The target is an AraC family transcriptional regulator from the Terrabacteria group. The site combines a helical face, the loop that follows it and the C-terminal tail.

Target sequence: MIVYMNEHFRDPNLTIAKIAESSGYSLSHFSKAFKLYMGHSPISHLNRLRLSEARYLLHTTHLPFKEIALQCGFKNISTFTESFKQSIGILPKDYRKKYQTALVN

Starting antibody Fv: VH: QVQLVQSGAEVKKPGESLKISCKGSGYTFTDYDIGWVRQKPGKGLEWVGIIHSGFGFIRYSPSFQGLVTFSADKSSSTAYLQWSSLQASDTAIYYCARAVKIKEKKGVGVWGQGTTVTVSS VL: QSVLTQPPSASGTPGQRVTISCSGGSSNIVYSGVNWYQQLPATAPKLLIYNNNKRPSGVSDRFSGSKSGTSASLAISGLQSVDEADYFCAAVDAKTGTALFGGGTKLTVL

Co-folded model of the target and the binder:
């Protein structure tokens, strides 16, 4: 369920398999139905939520990158860093250096 | 020049809906967070939340979660703040503000002029 | 701590240096860049300082910011009557991602 993912994406133990299982569907059937409805996979959606949150924390706080990764639901900093660069186009450290500003001007 | 221009003052009754706007110009609207800030009469500043239209990111202050809705129209470079049912306690000035990039010297102090919302019976 | 505490008022005479404090905690000021805003009567707030000690373009170097531990400070040197305004600090609570404003300080120029 999209609402459930939007509310719980920060939980590093949340998996698409657990959501599918709790709904009585196989992972394959859940993923197929989700993609048909949303136009992208459930894991892609989960990653978008996590990276969007990470982007926000990177420019609004001085939290260590490991802490941001954990707060956003990534299990380790390597996965976070690779996913962030692939999606945003630059490394977390470079994003923070470019955009380290206040939340509101 | 970078500007945020907000919609005009509103006088409403409790229970009515309202949508106010914040139009950005002079910059790439989808590249920046837009923050919303409330100031009740005679009081300080309160963070309502933030929206980033390019990433589809929204964060509400816990005090406002479920009470307001943010949205944006990319084609008109406009952010919106919306209530489904106004209360007298929503009487305030509402500001929008844009985040500053570290290397961008022209975006200093970019706040909208404020929208005064008055809710009374 | 979910609150940023400022003195409700401050004062000085023209030419003096005045400081305004902002007290917070380990979940906000320690892990956040601190901003300062000036609000002149009946106007929108204006950013004076961001990320603890940086001035945006167009802000006088009479304004400076600093941070130490769980506290931040705004300093105004060469005080002028036009500095009479409300001043707010702001930070993000790093645990919740929530922005916080201090209660504001009314600066009077005597």
């Amino acid at each position: 369920m999209i609402v459930y993912m939007n509310e719980h994406f920060r939980d590093p133990n949340l998996t698409i398999a657990k959501i599918a299982e709790s709904s009585g569907y196989s992972l394959s059937h859940f993923s197929k139905a989700f993609k048909l409805y949303m136009g992208h996979s459930p894991i892609s959606h989960l990653n978008r939520l996590r990276l969007s949150e990470a982007r926000y924390l990177l420019h609004t706080t001085h939290l260590p990158f490991k802490e941001i990764a954990l707060q956003c639901g990534f299990k380790n900093i390597s996965t976070f860093t690779e996913s962030f660069k692939q999606s945003i186009g630059i490394l977390p450290k470079d994003y923070r250096k470019k955009y380290q500003t206040a939340l509101v001007n | 020049q970078v500007q945020l221009v907000q919609s005009g003052a509103e006088v409403k009754k409790p229970g009515e809906s309202l949508k106010i706007s914040c139009k950005g110009s002079g910059y790439t609207f989808t590249d920046y967070d837009i923050g919303w800030v409330r100031q009740k009469p005679g009081k300080g500043l309160e963070w309502v939340g933030i929206i980033h239209s390019g990433f589809g990111f929204i964060r509400y202050s816990p005090s406002f979660q479920g009470l307001v809705t943010f949205s944006a129209d990319k084609s008109s470079s406009t952010a919106y703040l919306q209530w489904s049912s106004l209360q007298a306690s929503d009487t305030a000035i509402y500001y929008c503000a844009r985040a500053v990039k570290i290397k961008e010297k022209k975006g200093v102090g970019v706040w909208g002029q404020g929208t005064t919302v008055t809710v009374s019976s | 701590q979910s609150v940023l505490t400022q003195p409700p008022s401050a004062s000085g005479t023209p030419g003096q240096r005045v400081t305004i404090s902002c007290s917070g905690g380990s979940s906000n000021i320690v892990y956040s860049g601190v901003n300062w805003y000036q609000q002149l009567p009946a106007t929108a707030p204006k950013l004076l300082i961001y990320n603890n000690n940086k001035r945006p373009s167009g802000v006088s170097d009479r304004f400076s910011g600093s941070k130490s531990g769980t506290s931040a400070s705004l300093a105004i040197s060469g005080l002028q009557s036009v500095d009479e305004a409300d001043y707010f600090c702001a930070a993000v609570d790093a645990k919740t991602g929530t922005a916080l404003f201090g209660g504001g300080t009314k600066l009077t120029v005597l």

Numbering is sequential along each chain. At the start, the heavy-chain CDR-H2 covers the target helix at S52, R55 and Y56, and light-chain loops meet the target loop at T61, H62 and L63. The target's tail, ending in L103, V104 and N105, lies between the two chains. All structures and binding changes here are computed, not measured. Each design is compared with the parent, the best design so far.

## Design 1

Heavy-chain A97F with light-chain V92P is expected to hurt badly. In the parent, the alanine grazes target V104 and N105, and the valine rests against target T61 and L103. The variant has no reliable pose, so crowding of the tail by phenylalanine and distortion of CDR-L3 by proline are only guesses.

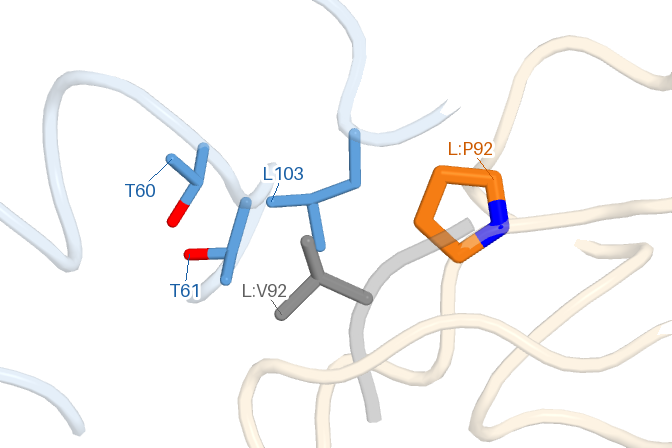
Light-chain V92P near target T60, T61 and L103, with the old side chain gray, the new one orange and target residues blue. Throughout, dashed lines are the polar contacts of just the one model drawn; the text follows the consensus of the predictions, so the two can differ.

## Design 2

With light-chain G33T and Y50I, predicted affinity decreases. Two marginal contacts become closer: threonine meets target H62, and isoleucine meets target A102. However, light-chain V92 loses target T61, which suggests that the new packing shifts the fit against the target loop.

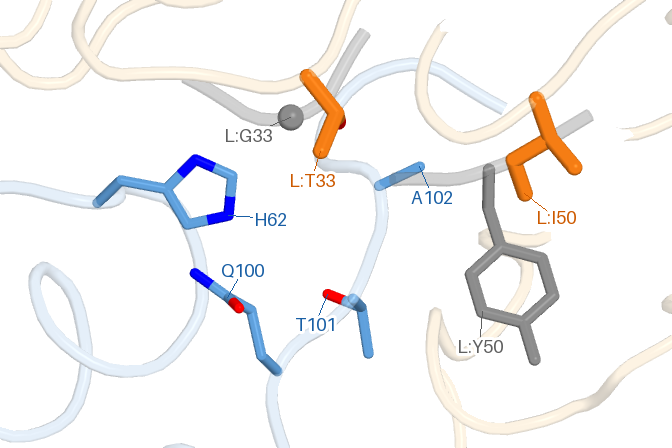
Light-chain G33T and Y50I beside target H62, Q100, T101 and A102.

## Design 3

Heavy-chain D31E, V100I and K103R together increase predicted affinity. In CDR-H3, the old valine contacts target N105, whereas the isoleucine makes a backbone-to-backbone hydrogen bond with target A102. The arginine only brushes target K97, K98 and Q100, and neither acid at heavy-chain position 31 holds a contact. Light-chain F101 gains target V104, so the tail may sit better, though no single swap can be credited. All three enter the parent.

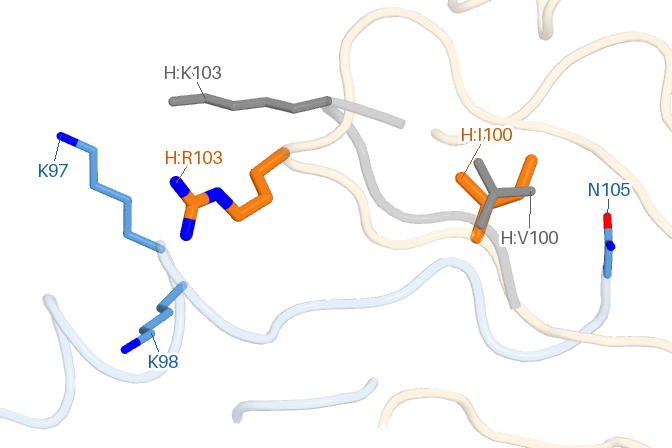
Heavy-chain V100I and K103R with target K97, K98 and N105, the old binder laid onto the new pose.

## Design 4

Heavy-chain D33S and H52Y are expected to help. Serine gives up the aspartate's hydrogen bonds to target H59 and T101. In CDR-H2, tyrosine lies against target Y56 and H59, where histidine hardly reached the latter. Nearby, heavy-chain F55 and F57 trade other contacts for target R55 and S52, respectively. Broader aromatic packing plausibly outweighs the lost hydrogen bonds, and both swaps carry forward.

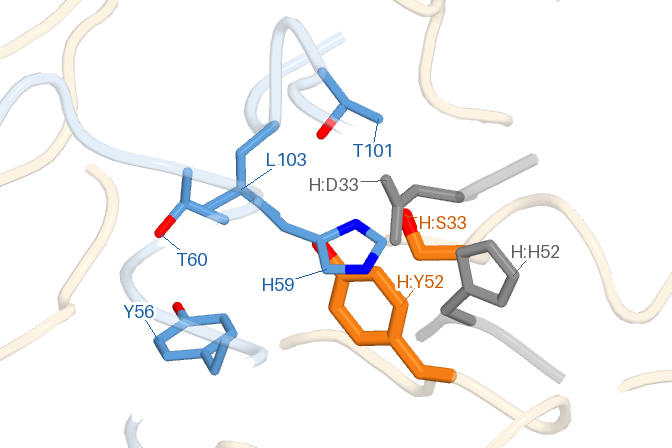
Heavy-chain H52Y and D33S with target Y56, H59, T60, T101 and L103.

## Design 5

Predicted affinity decreases sharply with heavy-chain F57R, R98L and I100M. The parent's phenylalanine covers target S52 and Y56, while the other two positions hold the target's tail through backbone hydrogen bonds. Replacing that ring with a charge close to heavy-chain R59 could be costly, but no dependable pose emerges to show the cause.

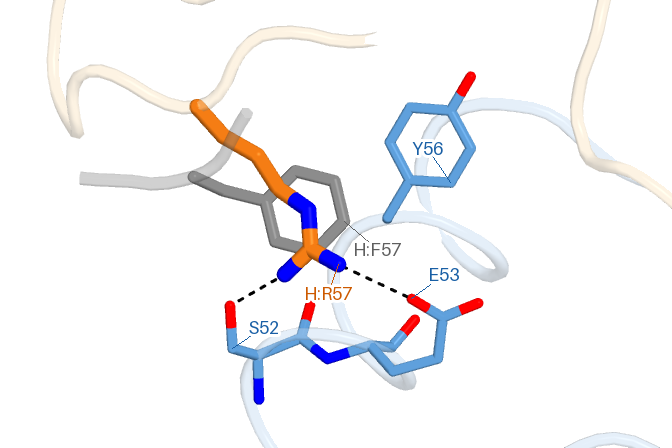
Heavy-chain F57R beside target S52, E53 and Y56.

## Design 6

Heavy-chain Y52H and F55E, with light-chain S32N, are expected to hurt. Histidine loses the tyrosine's packing against target Y56 and H59. Glutamate exchanges the phenylalanine's contacts with target R55 and H59 for a salt bridge to R55 and a hydrogen bond to target Y95. Asparagine adds a hydrogen bond to the target H62 backbone. These polar gains apparently fail to repay the lost aromatic packing, perhaps because polar groups must shed water to pair.

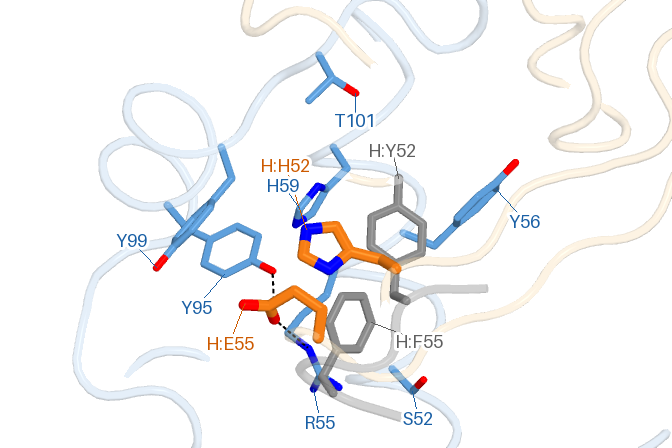
Heavy-chain F55E and Y52H among target residues including R55, Y56, H59 and Y95.

## Design 7

Light-chain S32L and G33R decrease predicted affinity. Leucine finds no lasting partner, while arginine lies against target H62 and hydrogen bonds to it. Light-chain Y31 and N51 both lose their own hydrogen bonds to that histidine, so the new contact seems to displace a better arrangement.

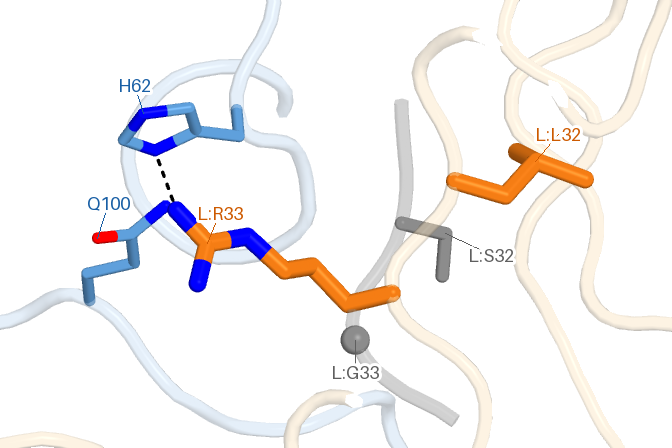
Light-chain G33R and S32L near target H62 and Q100.

## Design 8

Combining heavy-chain F55D with light-chain G33Y and N51Q is expected to hurt greatly. The swaps remove a ring from target R55 and H59, add bulk beside target H62 and lengthen one of its hydrogen-bond partners. The variant cannot be placed with confidence, leaving the cause open.

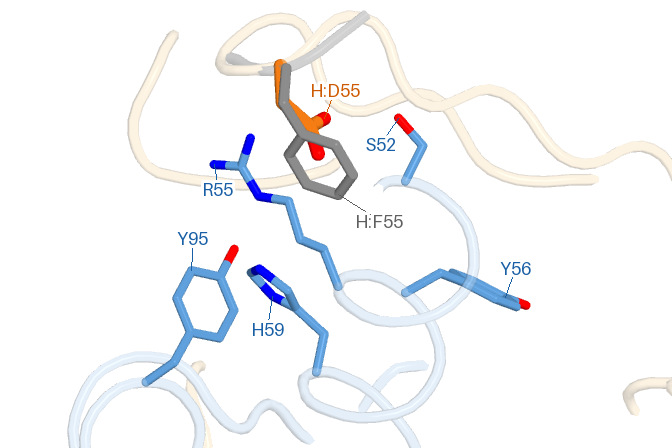
Heavy-chain F55D near target S52, R55, Y56, H59 and Y95, the variant laid onto the parent's pose.

## Design 9

Light-chain S32D and G33Y bring a large decrease in predicted affinity. Both positions go from skimming target H62 to engaging it, aspartate by a hydrogen bond to its backbone and tyrosine by packing. Farther off, heavy-chain F55 and F57 leave target R55 and S52 for other partners, and heavy-chain A97 loses target N105. Bulk in CDR-L1 may therefore shift the whole Fv.

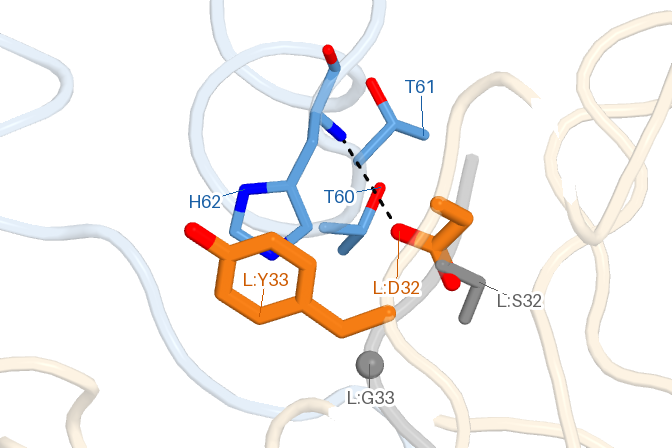
Light-chain S32D and G33Y beside target T60, T61 and H62.

## Design 10

With light-chain S32G, Y50R and G97D, predicted affinity decreases steeply. The new glycine holds no contact, and arginine loses the tyrosine's packing against target A102. In CDR-L3, aspartate keeps the backbone hydrogen bond to target Y56 and reaches target L57, but sits near target E53, where repulsion is likely. Light-chain Y31 and N51 also lose their hydrogen bonds to target H62.

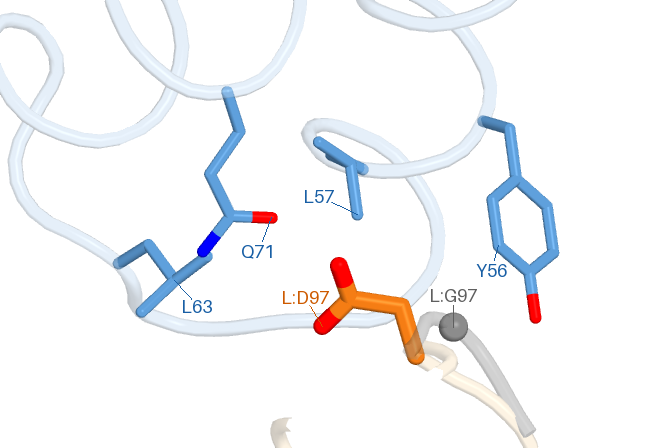
Light-chain G97D with target Y56, L57, L63 and Q71.

## Design 11

Heavy-chain F55T plus light-chain G33I and N52Y is expected to hurt severely. Threonine removes the ring over target R55 and H59, and the other swaps enlarge two residues bordering target H62. This resembles design 8, and again there is no trustworthy pose to interpret.

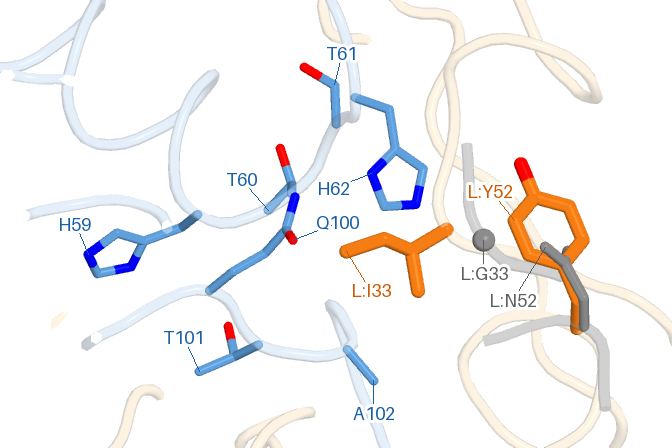
Light-chain G33I and N52Y near target H59 to H62 and Q100 to A102.

## Design 12

Predicted affinity increases with heavy-chain S33Y and light-chain A99L. Where serine held no contact, tyrosine reaches target Y56, H59, T101 and L103, and hydrogen bonds to H59. Leucine touches target V104, as alanine did. One ring joining the target's helix to its tail is an appealing explanation, although its effect is not separated from the leucine's. Both swaps join the parent.

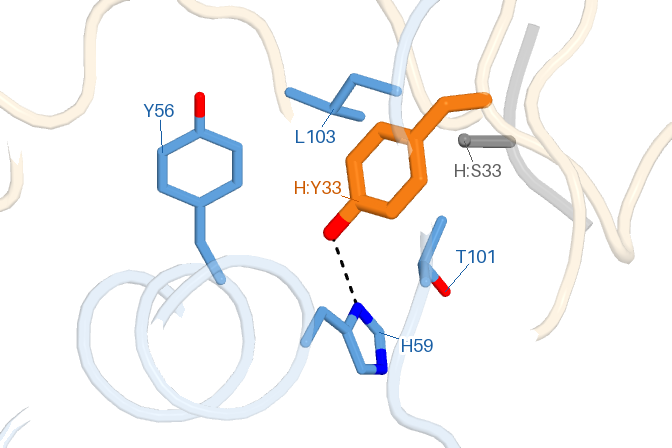
Heavy-chain S33Y among target Y56, H59, T101 and L103.

## Design 13

Heavy-chain K106N and light-chain K54N leave predicted affinity about the same. Neither position holds a target contact before or after, so these two charges appear to matter little. The parent stays.

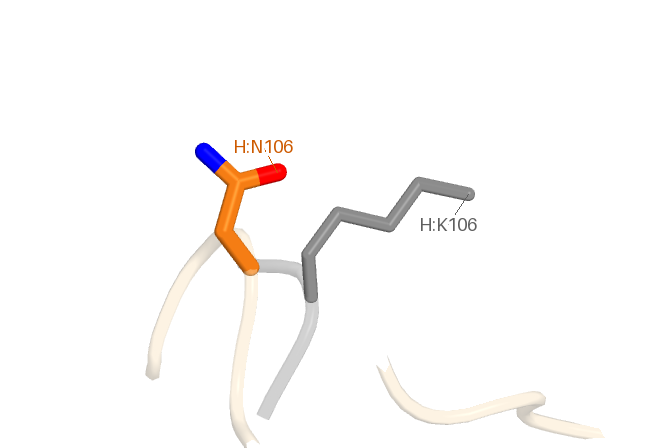
Heavy-chain K106N, with no target residue close enough to draw.

## Design 14

Heavy-chain Y33I and I100Y, with light-chain N51Y, are expected to hurt considerably. Isoleucine only skims target H59, T101 and L103, losing the ring's packing and hydrogen bond. Heavy-chain Y100 keeps the backbone bond to target A102, and light-chain Y51 engages target H62. Heavy-chain F55 and F57 both lose target S52. A weaker hold on the helix is a plausible cause.

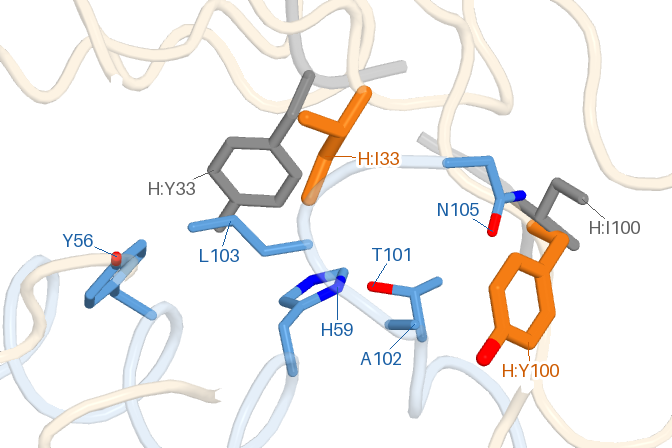
Heavy-chain I100Y and Y33I with target Y56, H59, T101, A102, L103 and N105.

## Design 15

With heavy-chain G107P and light-chain V92I, predicted affinity is essentially unchanged. Proline, like the glycine, holds no target contact. Isoleucine closes the valine's gap to target T60, T61 and L103, but the extra packing brings no evident gain, and neither swap is kept.

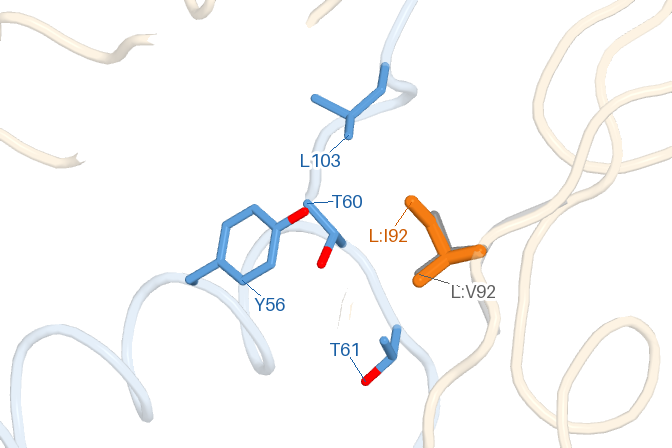
Light-chain V92I near target Y56, T60, T61 and L103.

## Design 16

Light-chain Y31H and V92F decrease predicted affinity. Histidine preserves the backbone bond to target H62 and the contact with target L63, but loses target P64. Phenylalanine presses against target Y56, T60, T61 and L103. Either the lost contact or crowding by the new ring could be responsible.

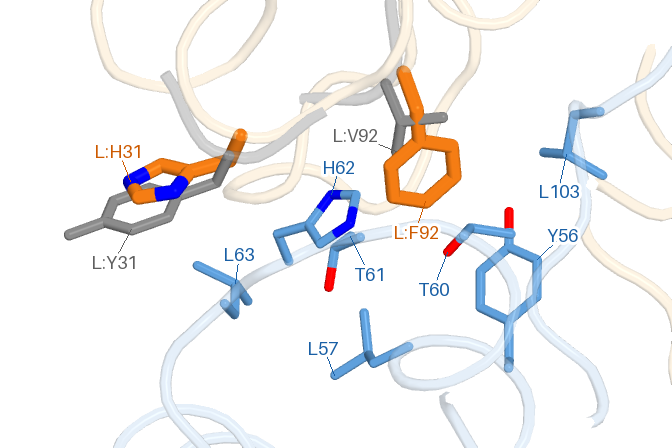
Light-chain Y31H and V92F with target residues including Y56, T61, H62, L63 and L103.

## Design 17

Heavy-chain V108K with light-chain V92I is expected to make little difference. The heavy-chain position has no steady partner either way, and isoleucine again meets target T60, T61 and L103. As in design 15, it looks tolerated without adding anything, and the parent stands.

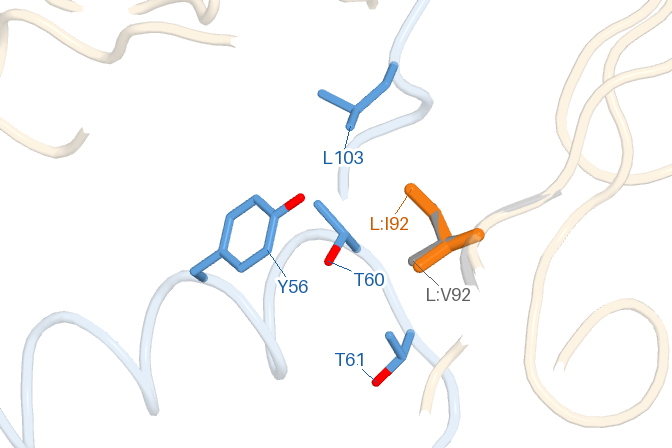
Light-chain V92I beside target Y56, T60, T61 and L103.

## Final design

Design 12 is the best overall, with predicted affinity far above the start and a moderately confident modelled interface. It carries heavy-chain D31E, D33Y (by way of serine), H52Y, V100I and K103R, plus light-chain A99L.

Final sequence: VH: QVQLVQSGAEVKKPGESLKISCKGSGYTFTEYYIGWVRQKPGKGLEWVGIIYSGFGFIRYSPSFQGLVTFSADKSSSTAYLQWSSLQASDTAIYYCARAIKIREKKGVGVWGQGTTVTVSS VL: QSVLTQPPSASGTPGQRVTISCSGGSSNIVYSGVNWYQQLPATAPKLLIYNNNKRPSGVSDRFSGSKSGTSASLAISGLQSVDEADYFCAAVDAKTGTLLFGGGTKLTVL

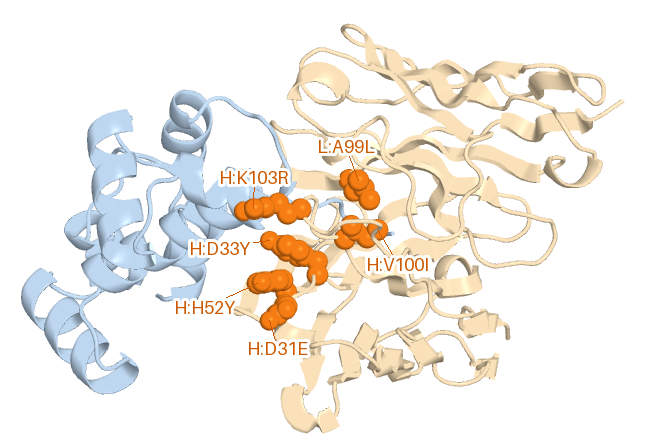
The final complex, with the target pale blue, the binder pale orange and side chains that differ from the start as orange spheres.

## What the target wants

The predictions favor aromatic side chains against the target helix. Heavy-chain Y33 spans helix and tail, while heavy-chain F55 and F57 cover target S52, R55, Y56 and H59, next to a salt bridge from heavy-chain R59 to target E53. Designs with tyrosine at heavy-chain position 52 also fare better than their histidine counterparts, though other swaps accompany both comparisons.

The target's tail is held largely by CDR-H3 backbone hydrogen bonds, with heavy-chain A97 and W111 and light-chain Y37 and L99 providing hydrophobic surface around target V104. At the target loop, the predictions favor light-chain Y31 against L63 and P64, and a mid-sized branched residue, valine or isoleucine, at light-chain position 92.

They disfavor polar replacements for heavy-chain F55 or F57, an acid near target E53, and enlargement of light-chain G33, which accompanies a decrease in predicted affinity every time. These patterns are inferred from combined swaps. Added contacts around target H62, in particular, repeatedly come with losses elsewhere, so the predictions favor leaving that edge of the interface as it is.